# Substitutions in a minibinder against a bacterial deaminase domain protein

The target is a bacterial CMP/dCMP-type deaminase domain-containing protein.

Target sequence: MTKEKKYARPTWDDYFMAVAKIVGTRSSCDRLRAGAVLVKDKRIISTGYNGAPSGLESCDEVGHLMEEGHCVRTIHGEHNAILQAAIISGASTQGTTMYSKYNPCIHCSKYIVAAGVARVVFSKIYRNSKAVDYLRQAGVKVEEYKENEDWNDNIKDLFSEDIEVIKPKEGDVKMEGEID

Starting binder sequence: SEEAAARRARMEDDREMLANLNGSIAETRRALTEEIGQFTRGGWEMRFPLLQLLVAMRKIVIQDLEDLQ

The predicted pose of the binder on its target:
């Protein structure tokens, strides 16, 4: 008899990296849709995505503002995550882990160091890795996230099934249960 | 035994992750509900897939805990 498929559980890094990738989907610049998540004691304290500051028009609305091959209209997700910790959560960034889809640029790396971020986990190299060296020289632990193929397969299978969400019939979206 | 200690540690980690997921789901659902009447283009697009991801993770963690009991 065929056993029901067992899904490998995510590690904490799998969990937080997946959240960072989803946060990046809100990015308002098509050159780089990137998100970042700050975590302390396994709690997300802030998130950020690549986008123009509130109250200014986005790259998606008015196009890029290019200087020396880079769009300077947006604040990067890493920087926005640090700012949101200060503005929204009121929590210290000291000793946190940052999860980001792409390696930080050199400018964001300066903010990461200054904010006391202890660890950076990134999924993909974008442009170059000079900022990775900068972070390591400053004592920040920098790791490239190893894709979890079992977890990636779990996501594909689960999203190809009918997953109950908030808007279905009453009772189908109640995901607040306790362990049976 | 060493095996029993490892099982207990995994169950404790799963319980911690489940508690985290339950909190994140509740926060995400509340934020999504409050934004329906004031829905922005980006809010629904991010929070809905986030809720789907969190629910999927929760189902997996619950199954792991059931298998360990």
């Amino acid at each position: 008899m065929t056993k029901e498929k067992k899904y490998a559980r995510p590690t904490w890094d799998d969990y937080f990296m997946a959240v960072a990738k989803i946060v990046g989907t809100r990015s308002s610049c098509d050159r780089l849709r990137a998100g970042a998540v700050l975590v302390k004691d396994k709690r997300i304290i802030s998130t950020g995505y690549n986008g123009a500051p509130s109250g200014l028009e986005s790259c998606d609305e008015v196009g890029h503002l290019m200087e020396e091959g880079h769009c300077v209209r947006t604040i990067h997700g890493e920087h926005n995550a640090i700012l949101q910790a200060a503005i929204i959560s009121g929590a210290s960034t000291q000793g946190t882990t940052m999860y980001s889809k792409y390696n930080p640029c050199i400018h964001c790396s300066k903010y990461i160091v200054a904010a006391g971020v202890a660890r950076v986990v990134f999924s993909k190299i974008y442009r170059n890795s000079k900022a990775v060296d900068y972070l390591r020289q400053a004592g920040v632990k920098v790791e490239e996230y190893k894709e979890n193929e079992d977890w990636n397969d779990n996501i594909k299978d689960l999203f190809s099934e009918d997953i109950e969400v908030i808007k279905p019939k009453e009772g189908d979206v109640k995901m607040e249960g306790e362990i049976d | 035994s060493e095996e029993a200690a490892a099982r207990r540690a995994r169950m404790e980690d799963d319980r911690e992750m489940l508690a985290n997921l339950n909190g994140s789901i509740a926060e995400t659902r509340r934020a999504l509900t409050e934004e329906i009447g004031q829905f922005t283009r980006g809010g629904w697009e991010m929070r809905f897939p986030l809720l789907q991801l969190l629910v999927a993770m929760r189902k997996i963690v619950i199954q792991d805990l059931e298998d360990l009991q």

All structures and binding outcomes here are computer predictions, not measurements.

## D14F+R15A

The starting design is the first reference, the best design so far. It has no reliable placement on the target, so its contacts are unknown. Does predicted binding survive changing its Asp14 and Arg15, in helix 1, to phenylalanine and alanine?

No, it weakens, and the placement stays uncertain. Two charged side chains become nonpolar together, so neither substitution can be blamed alone.

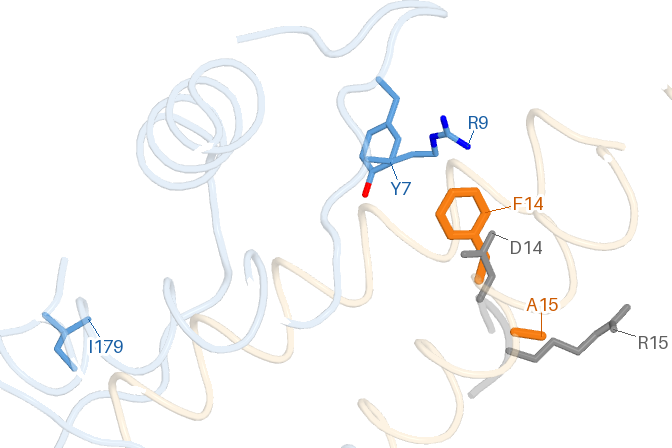
D14F+R15A, with old side chains in grey, new ones in orange, and target Tyr7, Arg9 and Ile179 in blue. These views use one predicted model apiece and draw its polar contacts as dashes; only those that persist from model to model count as bonds in the text.

## L18P

How is affinity expected to respond when proline replaces the binder's Leu18, in helix 1?

Predicted affinity decreases, with no dependable binding position. Proline lacks the amide hydrogen used in helical hydrogen bonds, so it may disrupt the helix.

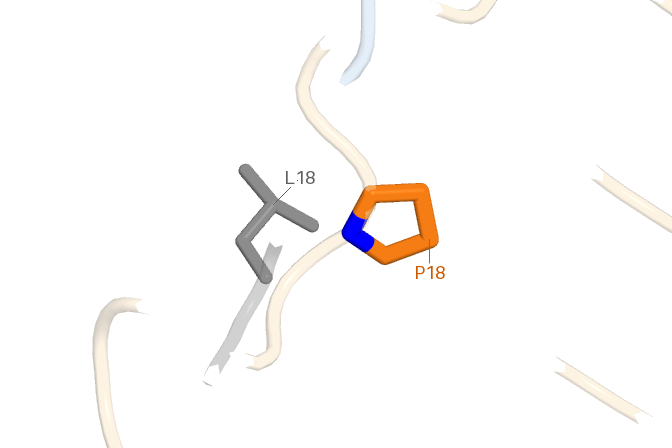
L18P, with the old binder overlaid on the new pose and no target residue near enough to draw.

## M57Q

Does exchanging Met57, in the binder's helix 2, for glutamine favour or disfavour binding?

It is predicted to disfavour binding. The contacts remain unknown, but glutamine is similar in size and more polar, which suggests that hydrophobic character matters here.

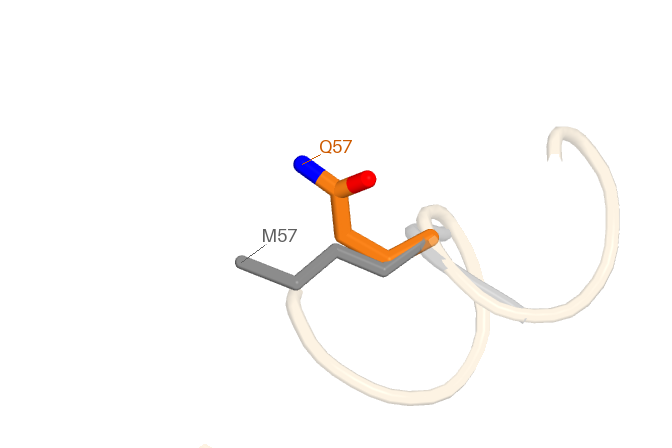
M57Q, with the old binder overlaid on the new pose and no target residue within drawing range.

## K59W

Does binding survive intact when Lys59, in the binder's helix 2, becomes tryptophan?

No, modelled binding weakens, and the interface is still undefined. Losing a positive charge or adding a bulky ring could be responsible.

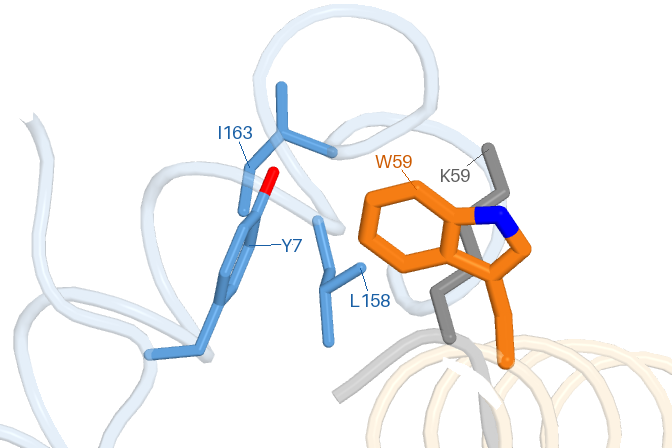
K59W, with target Tyr7, Leu158 and Ile163.

## M17V

What does valine in place of the binder's Met17, in helix 1, do to affinity?

Computed affinity falls. No trustworthy contacts explain this, though valine's shorter reach and poorer fit to helices are plausible causes.

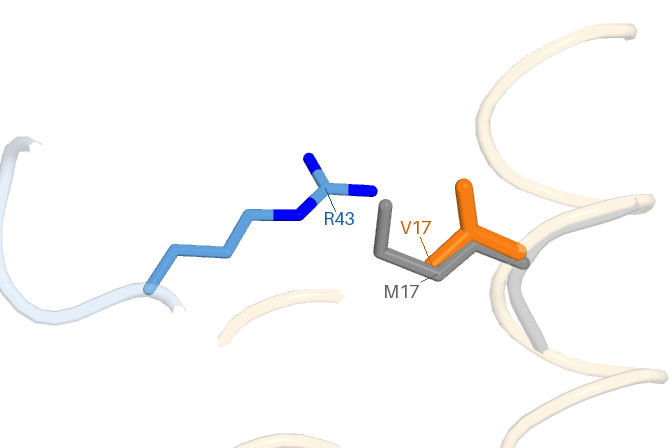
M17V, with target Arg43 and the old binder overlaid on the new pose.

## L50W

Is binding favoured or disfavoured by enlarging Leu50, in the binder's helix 2, to tryptophan?

It is disfavoured in the prediction, and the binder's position remains unsettled. Both residues are hydrophobic, so size or shape may be the difficulty.

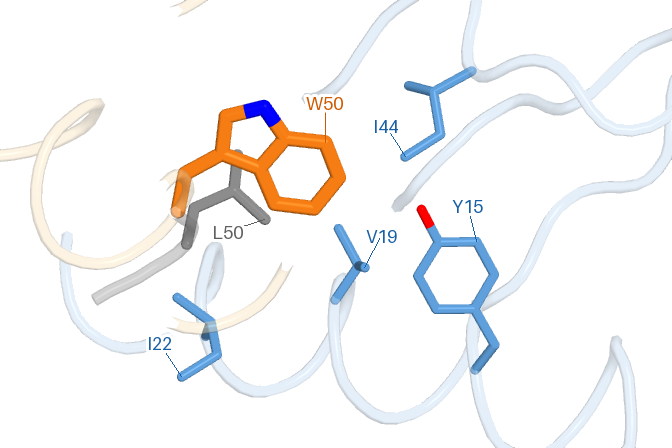
L50W, with target Tyr15, Val19, Ile22 and Ile44.

## D14N

Does binding hold up when the binder's Asp14, in helix 1, becomes asparagine?

No, it is predicted to weaken, again without reliable contacts. Asparagine keeps roughly the same shape but is neutral, suggesting that the negative charge is useful. D14F+R15A, which also removes it, fits that reading.

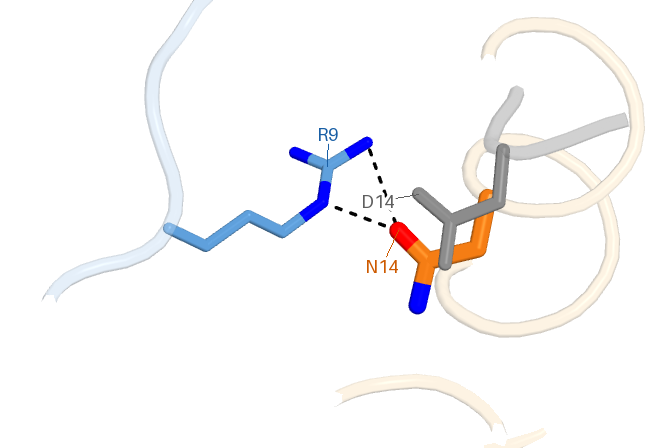
D14N, with target Arg9.

## E16Q+Q52M

This candidate changes the binder's Glu16 in helix 1 to glutamine and Gln52 in helix 2 to methionine. What is the effect on affinity?

Predicted affinity decreases, and no clear interface emerges. The lost charge cannot be separated from the added hydrophobic side chain as a cause.

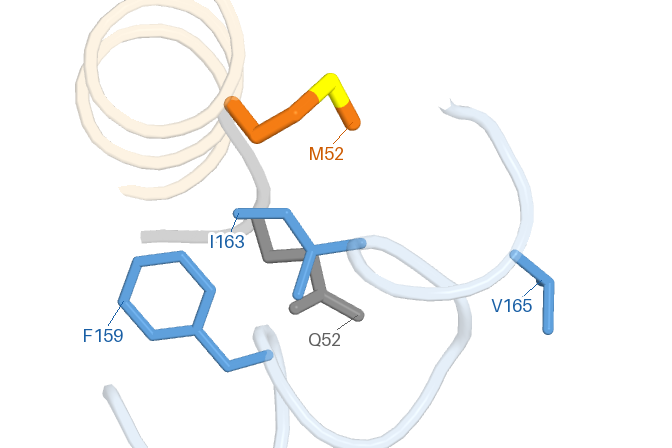
Q52M, with target Phe159, Ile163 and Val165.

## E16N+R47Q

Does replacing the binder's Glu16 in helix 1 with asparagine, and Arg47 in helix 2 with glutamine, help or hinder binding?

It hinders modelled binding and leaves the placement in doubt. Both candidates that neutralise Glu16 fare worse, hinting that its charge helps, but each carries a second substitution.

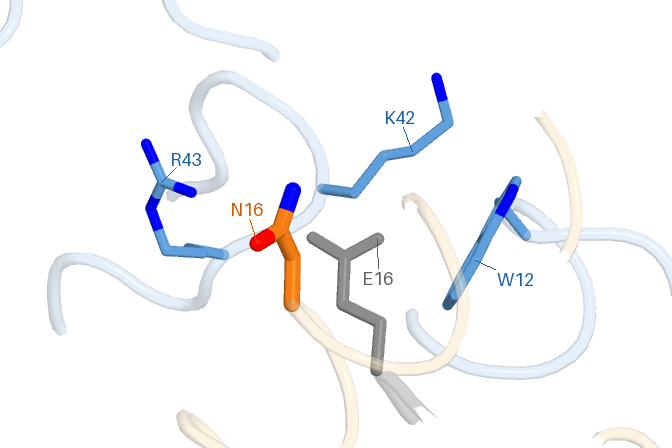
E16N, with target Trp12, Lys42 and Arg43.

## L54V

Does binding survive shortening Leu54, in the binder's helix 2, to valine?

No, predicted binding weakens. There are no firm contacts to consult, but valine may fill space less well or destabilise the helix.

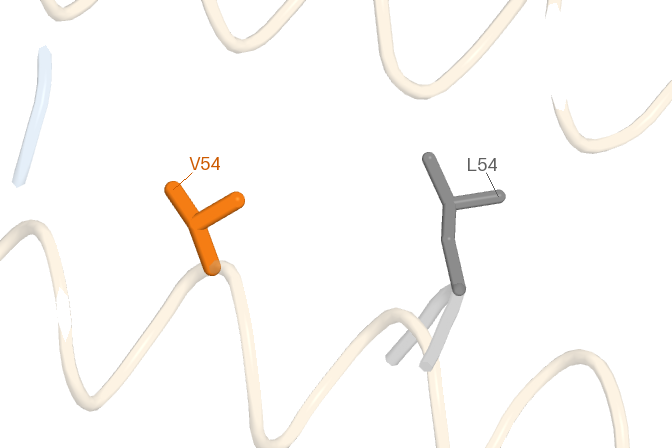
L54V, with the old binder overlaid on the new pose and no target residue close enough to show.

## R58K

How does affinity change when lysine replaces Arg58, in the binder's helix 2?

Computed affinity drops, with the binding position still unresolved. The positive charge is retained, so arginine's reach or hydrogen bonding may matter.

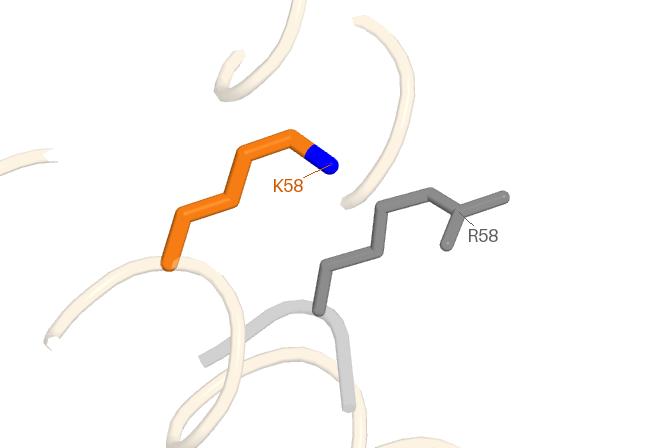
R58K, with the old binder overlaid on the new pose and no target residue near enough to appear.

## R15Y

Does tyrosine in place of Arg15, in the binder's helix 1, favour or disfavour binding?

It does neither: predicted binding is about the same, and the placement is still uncertain. Arg15 thus seems dispensable in this setting. The starting design remains the reference.

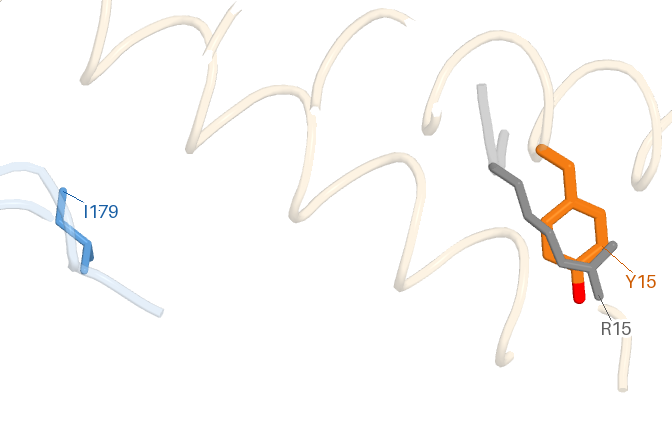
R15Y, with target Ile179.

## Q52K

Does binding survive intact when the binder's Gln52, in helix 2, becomes lysine?

Yes, and it is predicted to improve, making this candidate the reference. The binder now has a credible placement, with Lys52 resting against target Phe159. Lysine's long hydrocarbon stem may suit that aromatic ring, although one contact hardly explains why the whole binder settles.

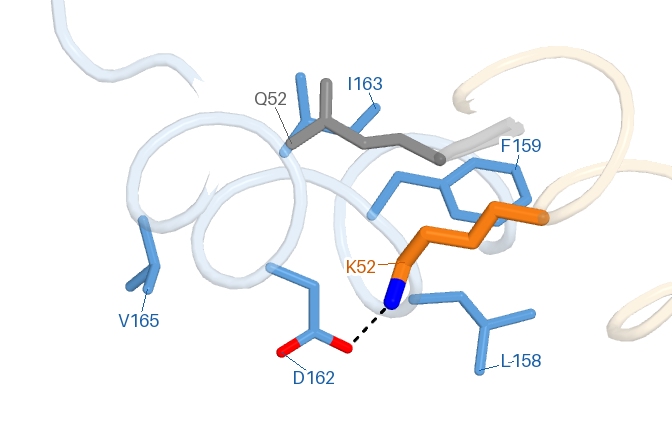
Q52K, with target Leu158, Phe159, Asp162, Ile163 and Val165.

## G43H

In the new reference, Gly43 of helix 2 only grazes target Arg26. What effect does histidine here have on affinity?

Predicted affinity decreases, and the binder loses its reliable placement. There may be too little room for a ring where glycine has only a hydrogen. The reference keeps Gly43.

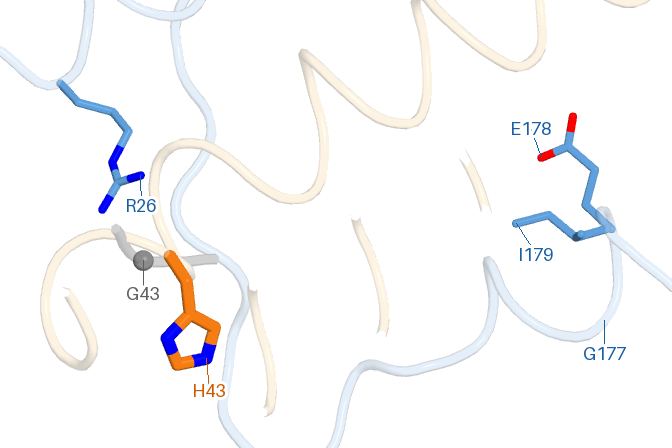
G43H, with target Arg26, Gly177, Glu178 and Ile179.

## P49Y

Pro49, in the binder's helix 2, makes marginal contact with target Ile22. Does changing it to tyrosine favour or disfavour binding?

It favours predicted binding by a large margin, and P49Y joins Q52K in the reference. Tyr49 lies against target Phe159, and the binder shifts. Its Ile36 now meets target Pro168 and Asp172, while its Phe39 forms a hydrogen bond with target Lys174, backbone to backbone. The gain may come from aromatic packing, from freeing the helix of proline, or from these more distant contacts.

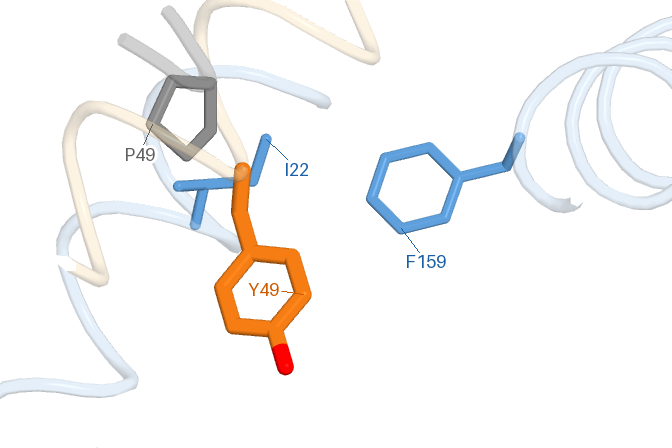
P49Y, with target Ile22 and Phe159.

## N20Q+K52N

The binder's Asn20, in helix 1, touches target Trp12 and hydrogen bonds to Tyr15 and the Lys42 backbone. Its Lys52, in helix 2, now lies against target Phe159 and Ile163 and hydrogen bonds to the Phe159 backbone. Does binding survive glutamine at 20 together with asparagine at 52?

Yes, and modelled binding improves, so both enter the reference. Gln20 packs against target Trp12 and Tyr15, keeps the bond to Lys42, and bonds to Tyr15 through its own backbone. Asn52 retains the packing but loses the hydrogen bond.

Elsewhere, binder Glu16 leaves target Lys42 for a salt bridge with Arg43, and binder Asp13 gains packing against target Trp12. Binder Thr40 loses its hydrogen bond to target Arg26, and binder Arg10 approaches the like-charged target Arg9. Fuller packing by the longer Gln20 may outweigh the losses, but neither substitution is tested alone.

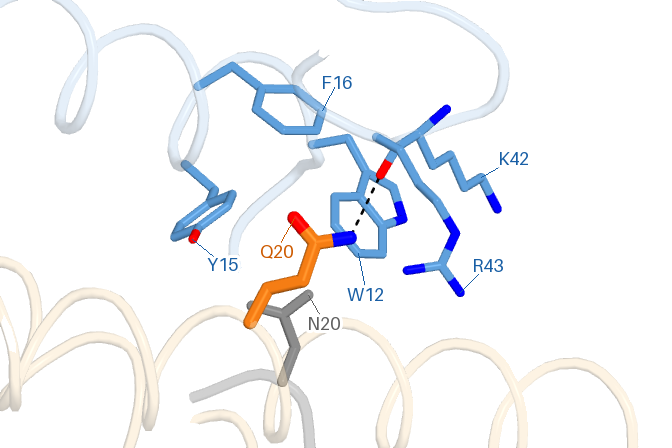
N20Q, with target Trp12, Tyr15, Phe16, Lys42 and Arg43.

## N20Q+P49Y+Q52N

The best design overall carries these three substitutions relative to the start. It is predicted to bind far better, with a confidently modelled interface.

Final sequence: SEEAAARRARMEDDREMLAQLNGSIAETRRALTEEIGQFTRGGWEMRFYLLNLLVAMRKIVIQDLEDLQ

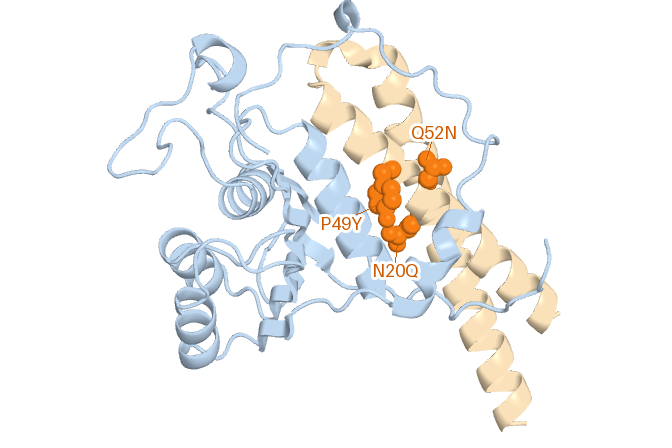
The whole final complex, with the target pale blue, the binder pale orange, and side chains that differ from the start as orange spheres.

The predictions favour a broad hydrophobic face on helix 2. The clearest gain comes from tyrosine at binder position 49, against target Phe159. In the final model, binder Phe48, Leu51 and Val55 cover target Ile163, binder Leu50 and Leu54 meet target Ile22, and binder Met57 reaches target Tyr15 and Trp151. Position 52 packs against Phe159 as either lysine or asparagine.

On helix 1, they favour Met17 and an amide at 20, both against target Trp12. Complementary charges accompany the packing: binder Asp13 and Asp14 pair with target Arg9, binder Glu16 with target Arg43, binder Glu35 with target Arg26, and binder Lys59 with target Asp162.

In the binder, the predictions discourage proline at 18 or 49, histidine at 43, tryptophan at 50 or 59, valine at 17 or 54, glutamine at 57, lysine at 58, and neutralising Asp14. Most of these warnings come from candidates with no reliable placement, so their structural causes remain inferences.